The site on Mini-ribonuclease 3 posed a problem of mixed chemistry: a binder had to cover a largely hydrophobic helical surface while accommodating the charged side chains beside it.

Target sequence: MEKLNPREINTTALAFLGDAVYEIYARKYVMDSGQQNADRLHKAAIKYVCAAGQAKAVKSLMADFLSEEEVGLIKRARNRKTASKARSADAVTYKLATAFEALMGFLYLDGQSQRLEEVVLEALKRIEE

Starting minibinder, 83 residues: DEELIRRFLSSPRYRELRSLLSERDAPFVEELMRIALRRAMREARRAGFDRRREYARVEEIFNQVVDLLIAYFRRERAERASQ

Predicted structure:
Amino acid sequence: MEKLNPREINTTALAFLGDAVYEIYARKYVMDSGQQNADRLHKAAIKYVCAAGQAKAVKSLMADFLSEEEVGLIKRARNRKTASKARSADAVTYKLATAFEALMGFLYLDGQSQRLEEVVLEALKRIEE
Amino acid sequence: DEELIRRFLSSPRYRELRSLLSERDAPFVEELMRIALRRAMREARRAGFDRRREYARVEEIFNQVVDLLIAYFRRERAERASQ
Repeated sequence: MEKLNPREINTTALAFLGDAVYEIYARKYVMDSGQQNADRLHKAAIKYVCAAGQAKAVKSLMADFLSEEEVGLIKRARNRKTASKARSADAVTYKLATAFEALMGFLYLDGQSQRLEEVVLEALKRIEE
Repeated sequence: DEELIRRFLSSPRYRELRSLLSERDAPFVEELMRIALRRAMREARRAGFDRRREYARVEEIFNQVVDLLIAYFRRERAERASQ
């Protein structure tokens, strides 16, 4: 339990933790961009935190921004079988989004706070493109 | 939904985690848990779970995330104590 190795951690649990971490960071980014109304903050953040946005980000980041270790985590988390079968197109999006969240959870638990912020900020930029 | 979340955040398992948290970390971890539990509830409902299956799934996610955070914060406290 004291060793947080991505090869040994349940990627489902990482994804739930990482979803929460990422959402908090994404909301802070929107606040820093000038949004102060709670409803507007939530609505502006939705495009960053929805599965489609996360899948778009991770596809883009894997090409040229993530380290070998980070890409390896994404691939393992993306390829994990679930108890339920998902539809083909929705399944790809869901798996990619879940893998991105697992990466967020890993970076947080490994204490890589600077890298976590770098990846989040780049993800937000990639979602805008 | 808020009642279910409140129940988990009042549990002995969460009190164990809370005892490891500074005043600075406690509200951040609580927010993390609220977001994670709300997602677990949403996913169970989208999967068609009845209330018993939803509770079991949410409890499973709660325990897994809390275990990760306990391990993380125990490591942090041990490192501080050795300084």

All structures and all shifts in binding were computed, and none was checked by experiment. Each design was compared with the parent sequence, the best one up to that point. Changed residues always belong to the binder, and the residues they touched to the target.

## Design 1

In I35Y+D67W+L68F, the original I35 lay against target A20, E23 and I24, and L68 against I9, A13 and L109, while D67 had no stable partner. The predicted effect was strongly negative. No reliable binding mode emerged, perhaps because aromatic rings overfilled spaces suited to aliphatic side chains.

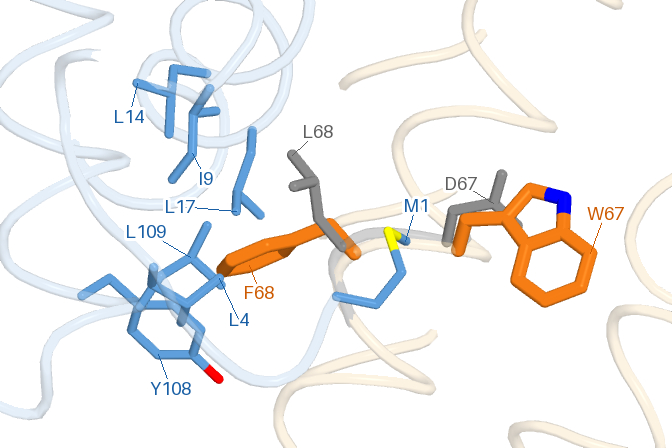
L68F and D67W are overlaid on the parent's pose near target I9, L17 and L109, with old side chains gray, new ones orange and target residues blue. In every panel, a dashed line is a polar contact in that particular model; some don't hold up in repeat predictions, and the text doesn't count them.

## Design 2

F28M+E43W replaced F28, which rested on target I24 and Y108, and E43, which touched F16. This pair had a large negative predicted effect, and the binder could not be placed with confidence. Losing one ring or crowding in another may have been responsible.

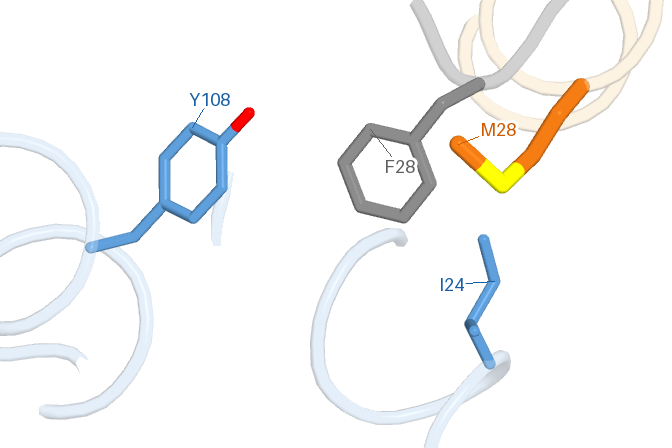
F28M is shown beside target I24 and Y108.

## Design 3

Of the residues altered in L32I+L37S+R53E, only L32 steadily touched the target, at A20, V21, I24 and Y108. The predicted effect was strongly positive, and this became the parent sequence. I32 kept A20 and V21 but exchanged the other two for L17, while S37 and E53 made no lasting contact. Isoleucine, branching nearer the backbone, may have fitted this helix better, although its contribution was not isolated.

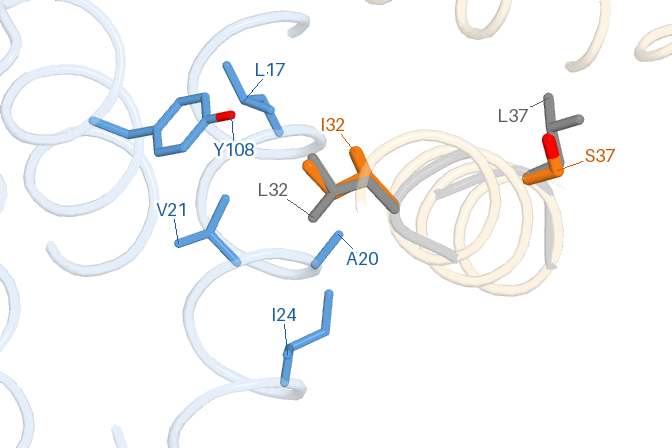
L32I and L37S appear with target L17, A20, V21, I24 and Y108.

## Design 4

Before L68I+L69Y+E79F, L68 covered target I9, A13 and L109, L69 grazed L17 and Y108, and E79 had no regular partner. The prediction was sharply negative. Y69 packed against both neighbours and hydrogen-bonded to Y108, and F79 brushed M1, but I68 retained only I9. The binder shifted, losing contacts that included its E31 salt bridge to target R27. A local hydrogen bond apparently could not repay the wider disruption.

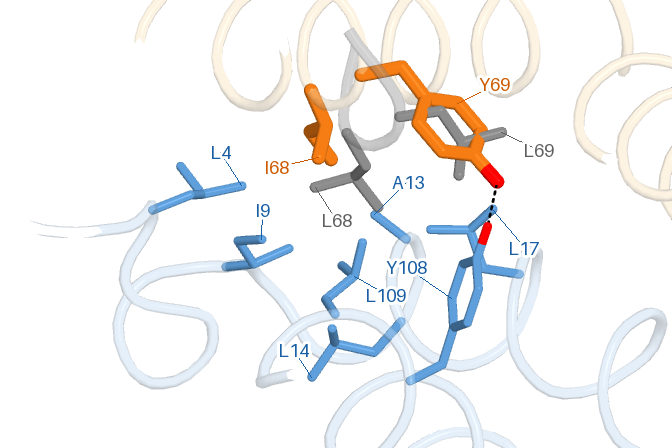
L68I and L69Y are drawn among target I9, A13, L17, Y108 and L109.

## Design 5

E31A+I61A+E79R altered E31, which touched target I24 and paired with R27, I61, which met F16, and the unengaged E79. Together they had a negative predicted effect. Both alanines kept their hydrophobic partners, but the salt bridge vanished and binder A40 left F16, although binder R74 reached M1. The shorter side chains probably buried less surface.

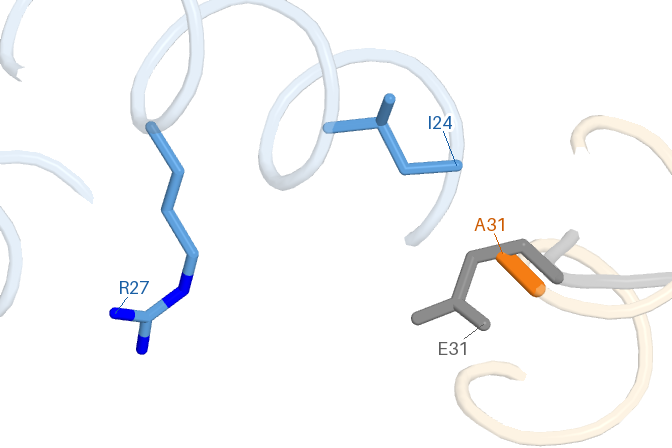
E31A is shown with target I24 and R27.

## Design 6

In A36K+E79F, the small A36 had sat against target F16, and E79 had no steady contact. The predicted effect proved strongly negative. K36 formed a salt bridge to D19 and a hydrogen bond to the F16 backbone, and F79 reached E2 and K3. However, the binder moved, and its R39 lost F16 and E101 while gaining E23. The long lysine may have displaced that arginine.

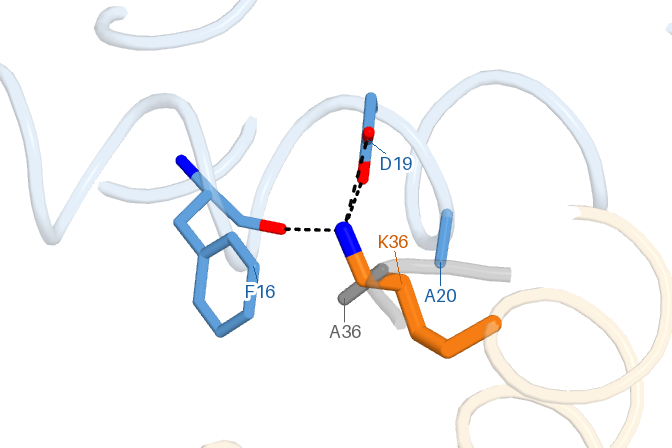
A36K appears beside target F16, D19 and A20.

## Design 7

I35N+L68D+Y72I changed three packing residues: I35 on target A20, E23 and I24, L68 on I9, A13 and L109, and Y72 on L109. A large negative effect was predicted, with no dependable pose. Burying an amide and a carboxylate against hydrophobic surface was probably costly.

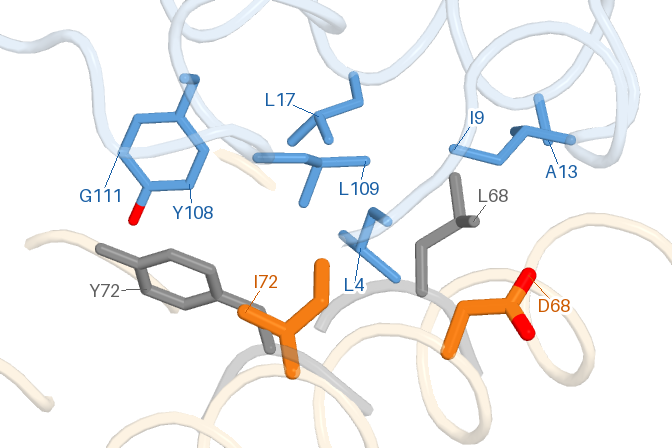
L68D and Y72I are overlaid on the parent's pose near target I9, A13 and L109.

## Design 8

A36V+S37L enlarged A36, which touched target F16, and restored leucine at position 37, which had no stable contact. The predicted effect was positive, making this the new parent sequence. V36 stayed on F16, and L37 remained unengaged. Elsewhere, binder V65 gained A13, Y72 gained M1, and E79 hydrogen-bonded to the M1 backbone, while E43 lost a hydrogen bond to Y94. Valine may have filled the space more snugly, or leucine may have steadied the helix.

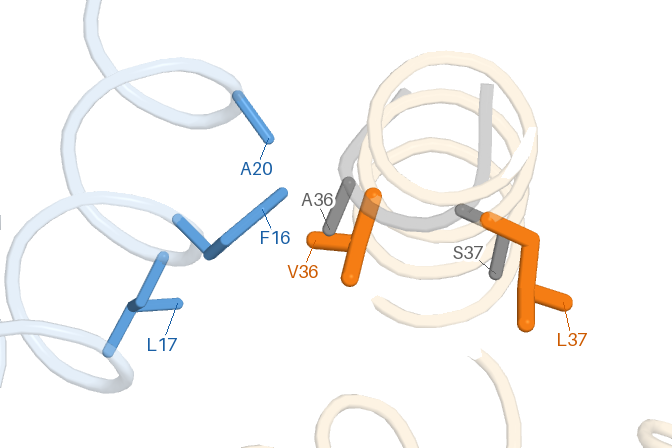
A36V and S37L are shown with target F16, L17 and A20.

## Design 9

E31I+V65F replaced E31, then resting on target I24, and V65, which met A13 and L17. The predicted effect was negative and large, and no convincing complex formed. Phenylalanine was plausibly too big for the space that valine had occupied.

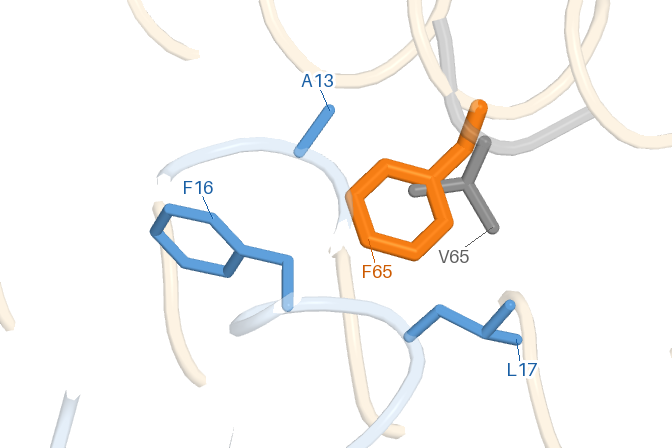
V65F is drawn beside target A13, F16 and L17.

## Design 10

In E43H+I61T, E43 had only brushed target F16 and Y94, whereas I61 had packed against F16. The pair had a negative predicted effect. H43 made no steady contact and T61 still met F16, but binder Y72 lost M1 and Y108, and R75 lost L4. Smaller, polar threonine may have supported the target's ring less well.

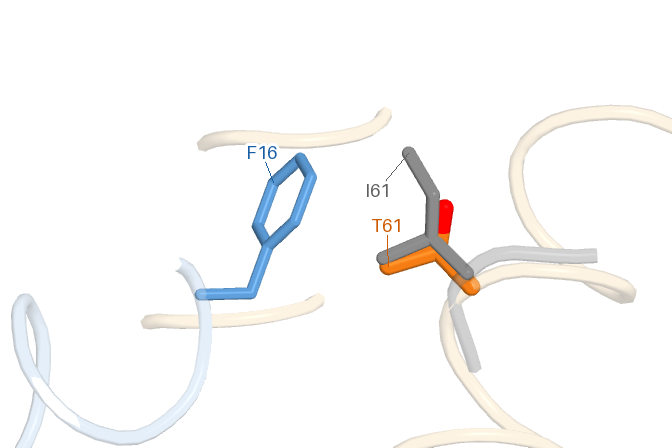
I61T appears with target F16.

## Design 11

E31S+E43F+E76R changed E31, on target I24, and two residues making glancing contacts, E43 with F16 and Y94, and E76 with M1. The prediction came out strongly negative. F43 packed against F16, but S31 scarcely reached I24 and R76 had no stable partner. Binder A40 lost F16, and Y72 and E79 lost their hold on M1. These losses seemingly outweighed the new aromatic contact.

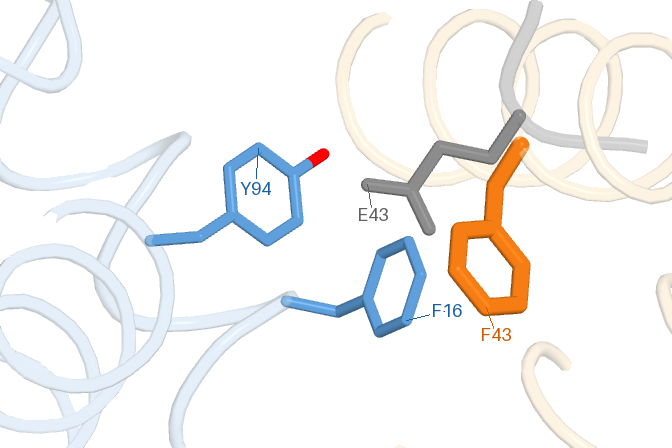
E43F is shown beside target F16 and Y94.

## Design 12

Before I32Y+E43I+L68W, I32 lay on target L17, A20 and V21, E43 skimmed F16 and Y94, and L68 met I9, A13 and L109. The predicted effect was heavily negative, leaving the binder's position uncertain. Two large rings in closely packed positions probably held the helices apart.

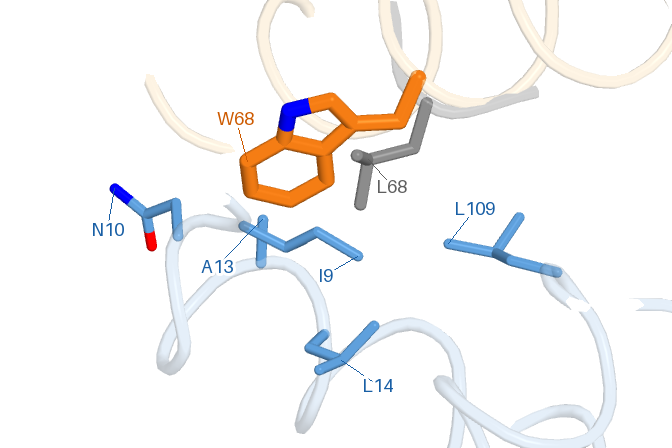
L68W is overlaid on the parent's pose near target I9, A13 and L109.

## Design 13

E43R+V65I+E76H altered V65, seated on target A13 and L17, along with E43 and E76, which lightly touched F16 and Y94, and M1, respectively. A strongly negative predicted effect followed. R43 packed against F16, H76 had no steady partner, and I65 kept only L17. The binder shifted, its I32 losing V21, L68 losing A13 and L69 losing L17. Even one extra carbon at position 65 may have been too much, though arginine could also have caused the movement.

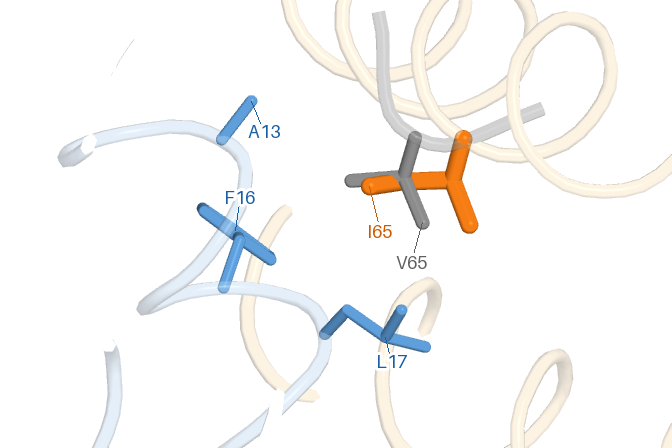
V65I appears with target A13, F16 and L17.

## Design 14

In F28W+V65D+E76W, F28 had covered target I24, Y25 and Y108, V65 had met A13 and L17, and E76 had grazed M1. The combined predicted effect was strongly negative, with no trustworthy pose. A buried charge at position 65 was a likely cause, as was extra bulk at 28.

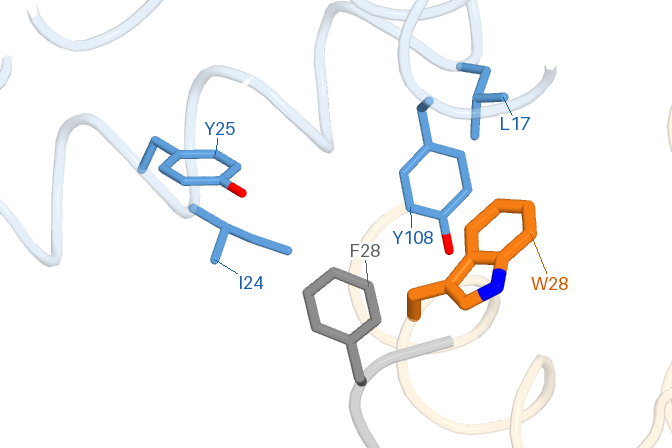
F28W is drawn among target L17, I24, Y25 and Y108.

## Design 15

L68E+R75H replaced L68, on target I9, A13 and L109, and R75, which lay along M1 and L4 and hydrogen-bonded to the L109 backbone. Prediction gave a large negative effect and no settled binding mode. Glutamate presumably suited the hydrophobic patch poorly, and histidine may have lacked arginine's reach.

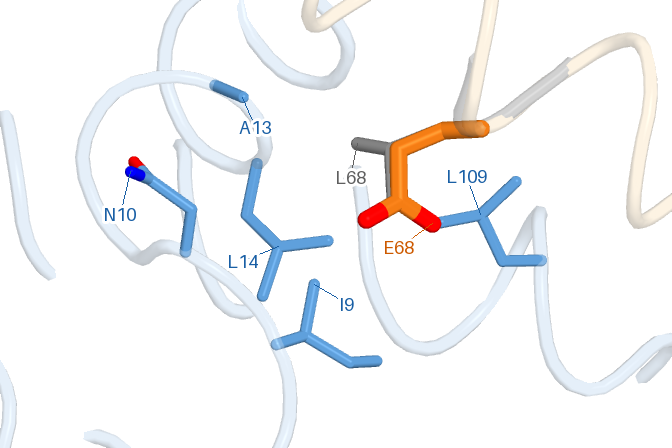
L68E is overlaid on the parent's pose near target I9, A13 and L109.

## Design 16

E31V+R39P changed E31, on target I24, and R39, which packed against F16 and D19 and formed salt bridges with D19 and E101. The predicted effect was sharply negative, and the complex could not be modelled confidently. Proline could not supply those ion pairs and probably distorted the helix.

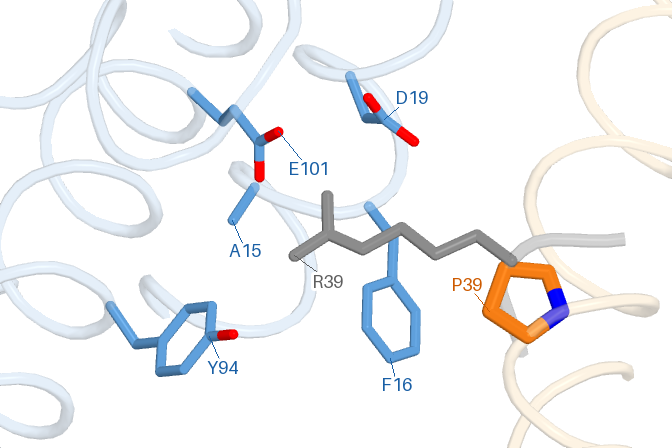
R39P is shown with target F16, D19 and E101.

## Design 17

Before I61W+F73V, I61 rested on target F16 and F73 just reached Y108. These changes had a strongly negative predicted effect, with no reliable placement. Tryptophan may have crowded the space around target F16.

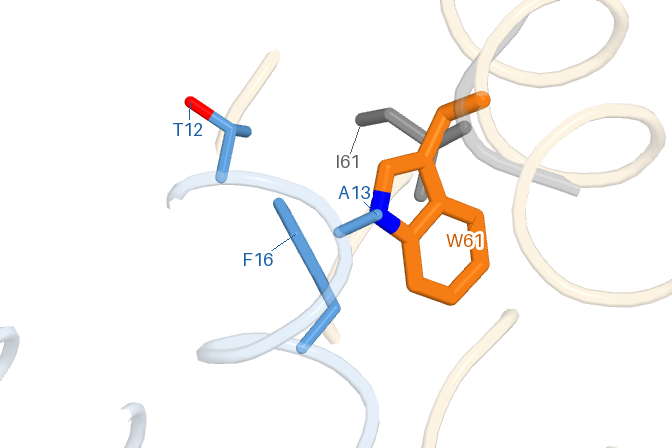
I61W is overlaid on the parent's pose near target T12, A13 and F16.

## Design 18

R57M+Y72L replaced R57, which skimmed target T12, and Y72, which spanned M1, Y108 and L109. The predicted effect was negative. M57 had no stable partner, and L72 kept Y108 and L109 but not M1. Binder R75 lost L4, E79 its hydrogen bond to M1, and A40 its contact with F16. New contacts from binder I32 to Y108 and Q64 to N10 apparently did not compensate for a looser hold on the target's N-terminus.

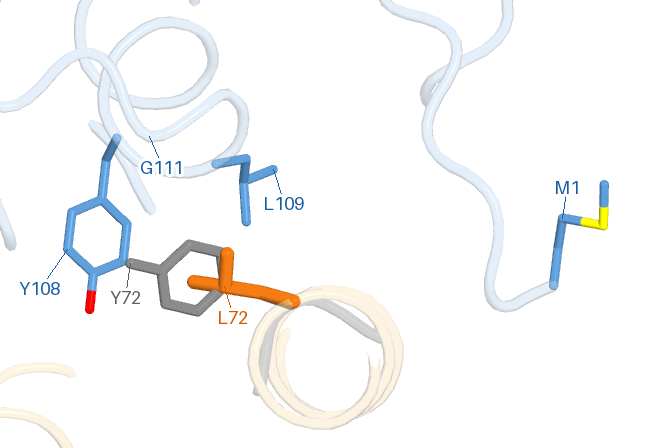
Y72L appears beside target M1, Y108 and L109.

## The resulting interface

Design 8 ranked best overall. It differed from the start by L32I+A36V+R53E, with a strongly positive predicted effect and a confidently modelled interface.

Final sequence: DEELIRRFLSSPRYRELRSLLSERDAPFVEEIMRIVLRRAMREARRAGFDRREEYARVEEIFNQVVDLLIAYFRRERAERASQ

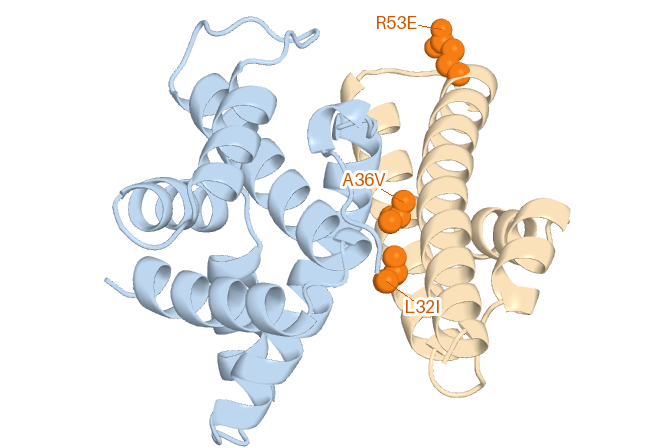
The final complex is shown with the target pale blue, the binder pale orange and the side chains from L32I+A36V+R53E as orange spheres.

The predictions favored two binder helices presenting modestly sized aliphatic side chains. I32 and I35 covered the target helix around A20, while V36, A40 and I61 surrounded target F16. V65, L68 and L69 covered target I9, A13, L17 and L109. Aromatic residues suited the flanks, with binder F28 on target I24, Y25 and Y108, and Y72 on M1, Y108 and L109. Polar groups had specific partners: binder R39 paired with target D19 and E101, and R75 and E79 hydrogen-bonded to the target backbone.

The predictions disfavored designs with large rings at binder positions 32, 35, 61, 65 or 68, charges at 36, 65 or 68, smaller residues at 61, or proline at 39. Because changes always came in groups, these preferences remain inferences. Overall, the predictions favored preserving the fit of both helices over adding a local contact at its expense.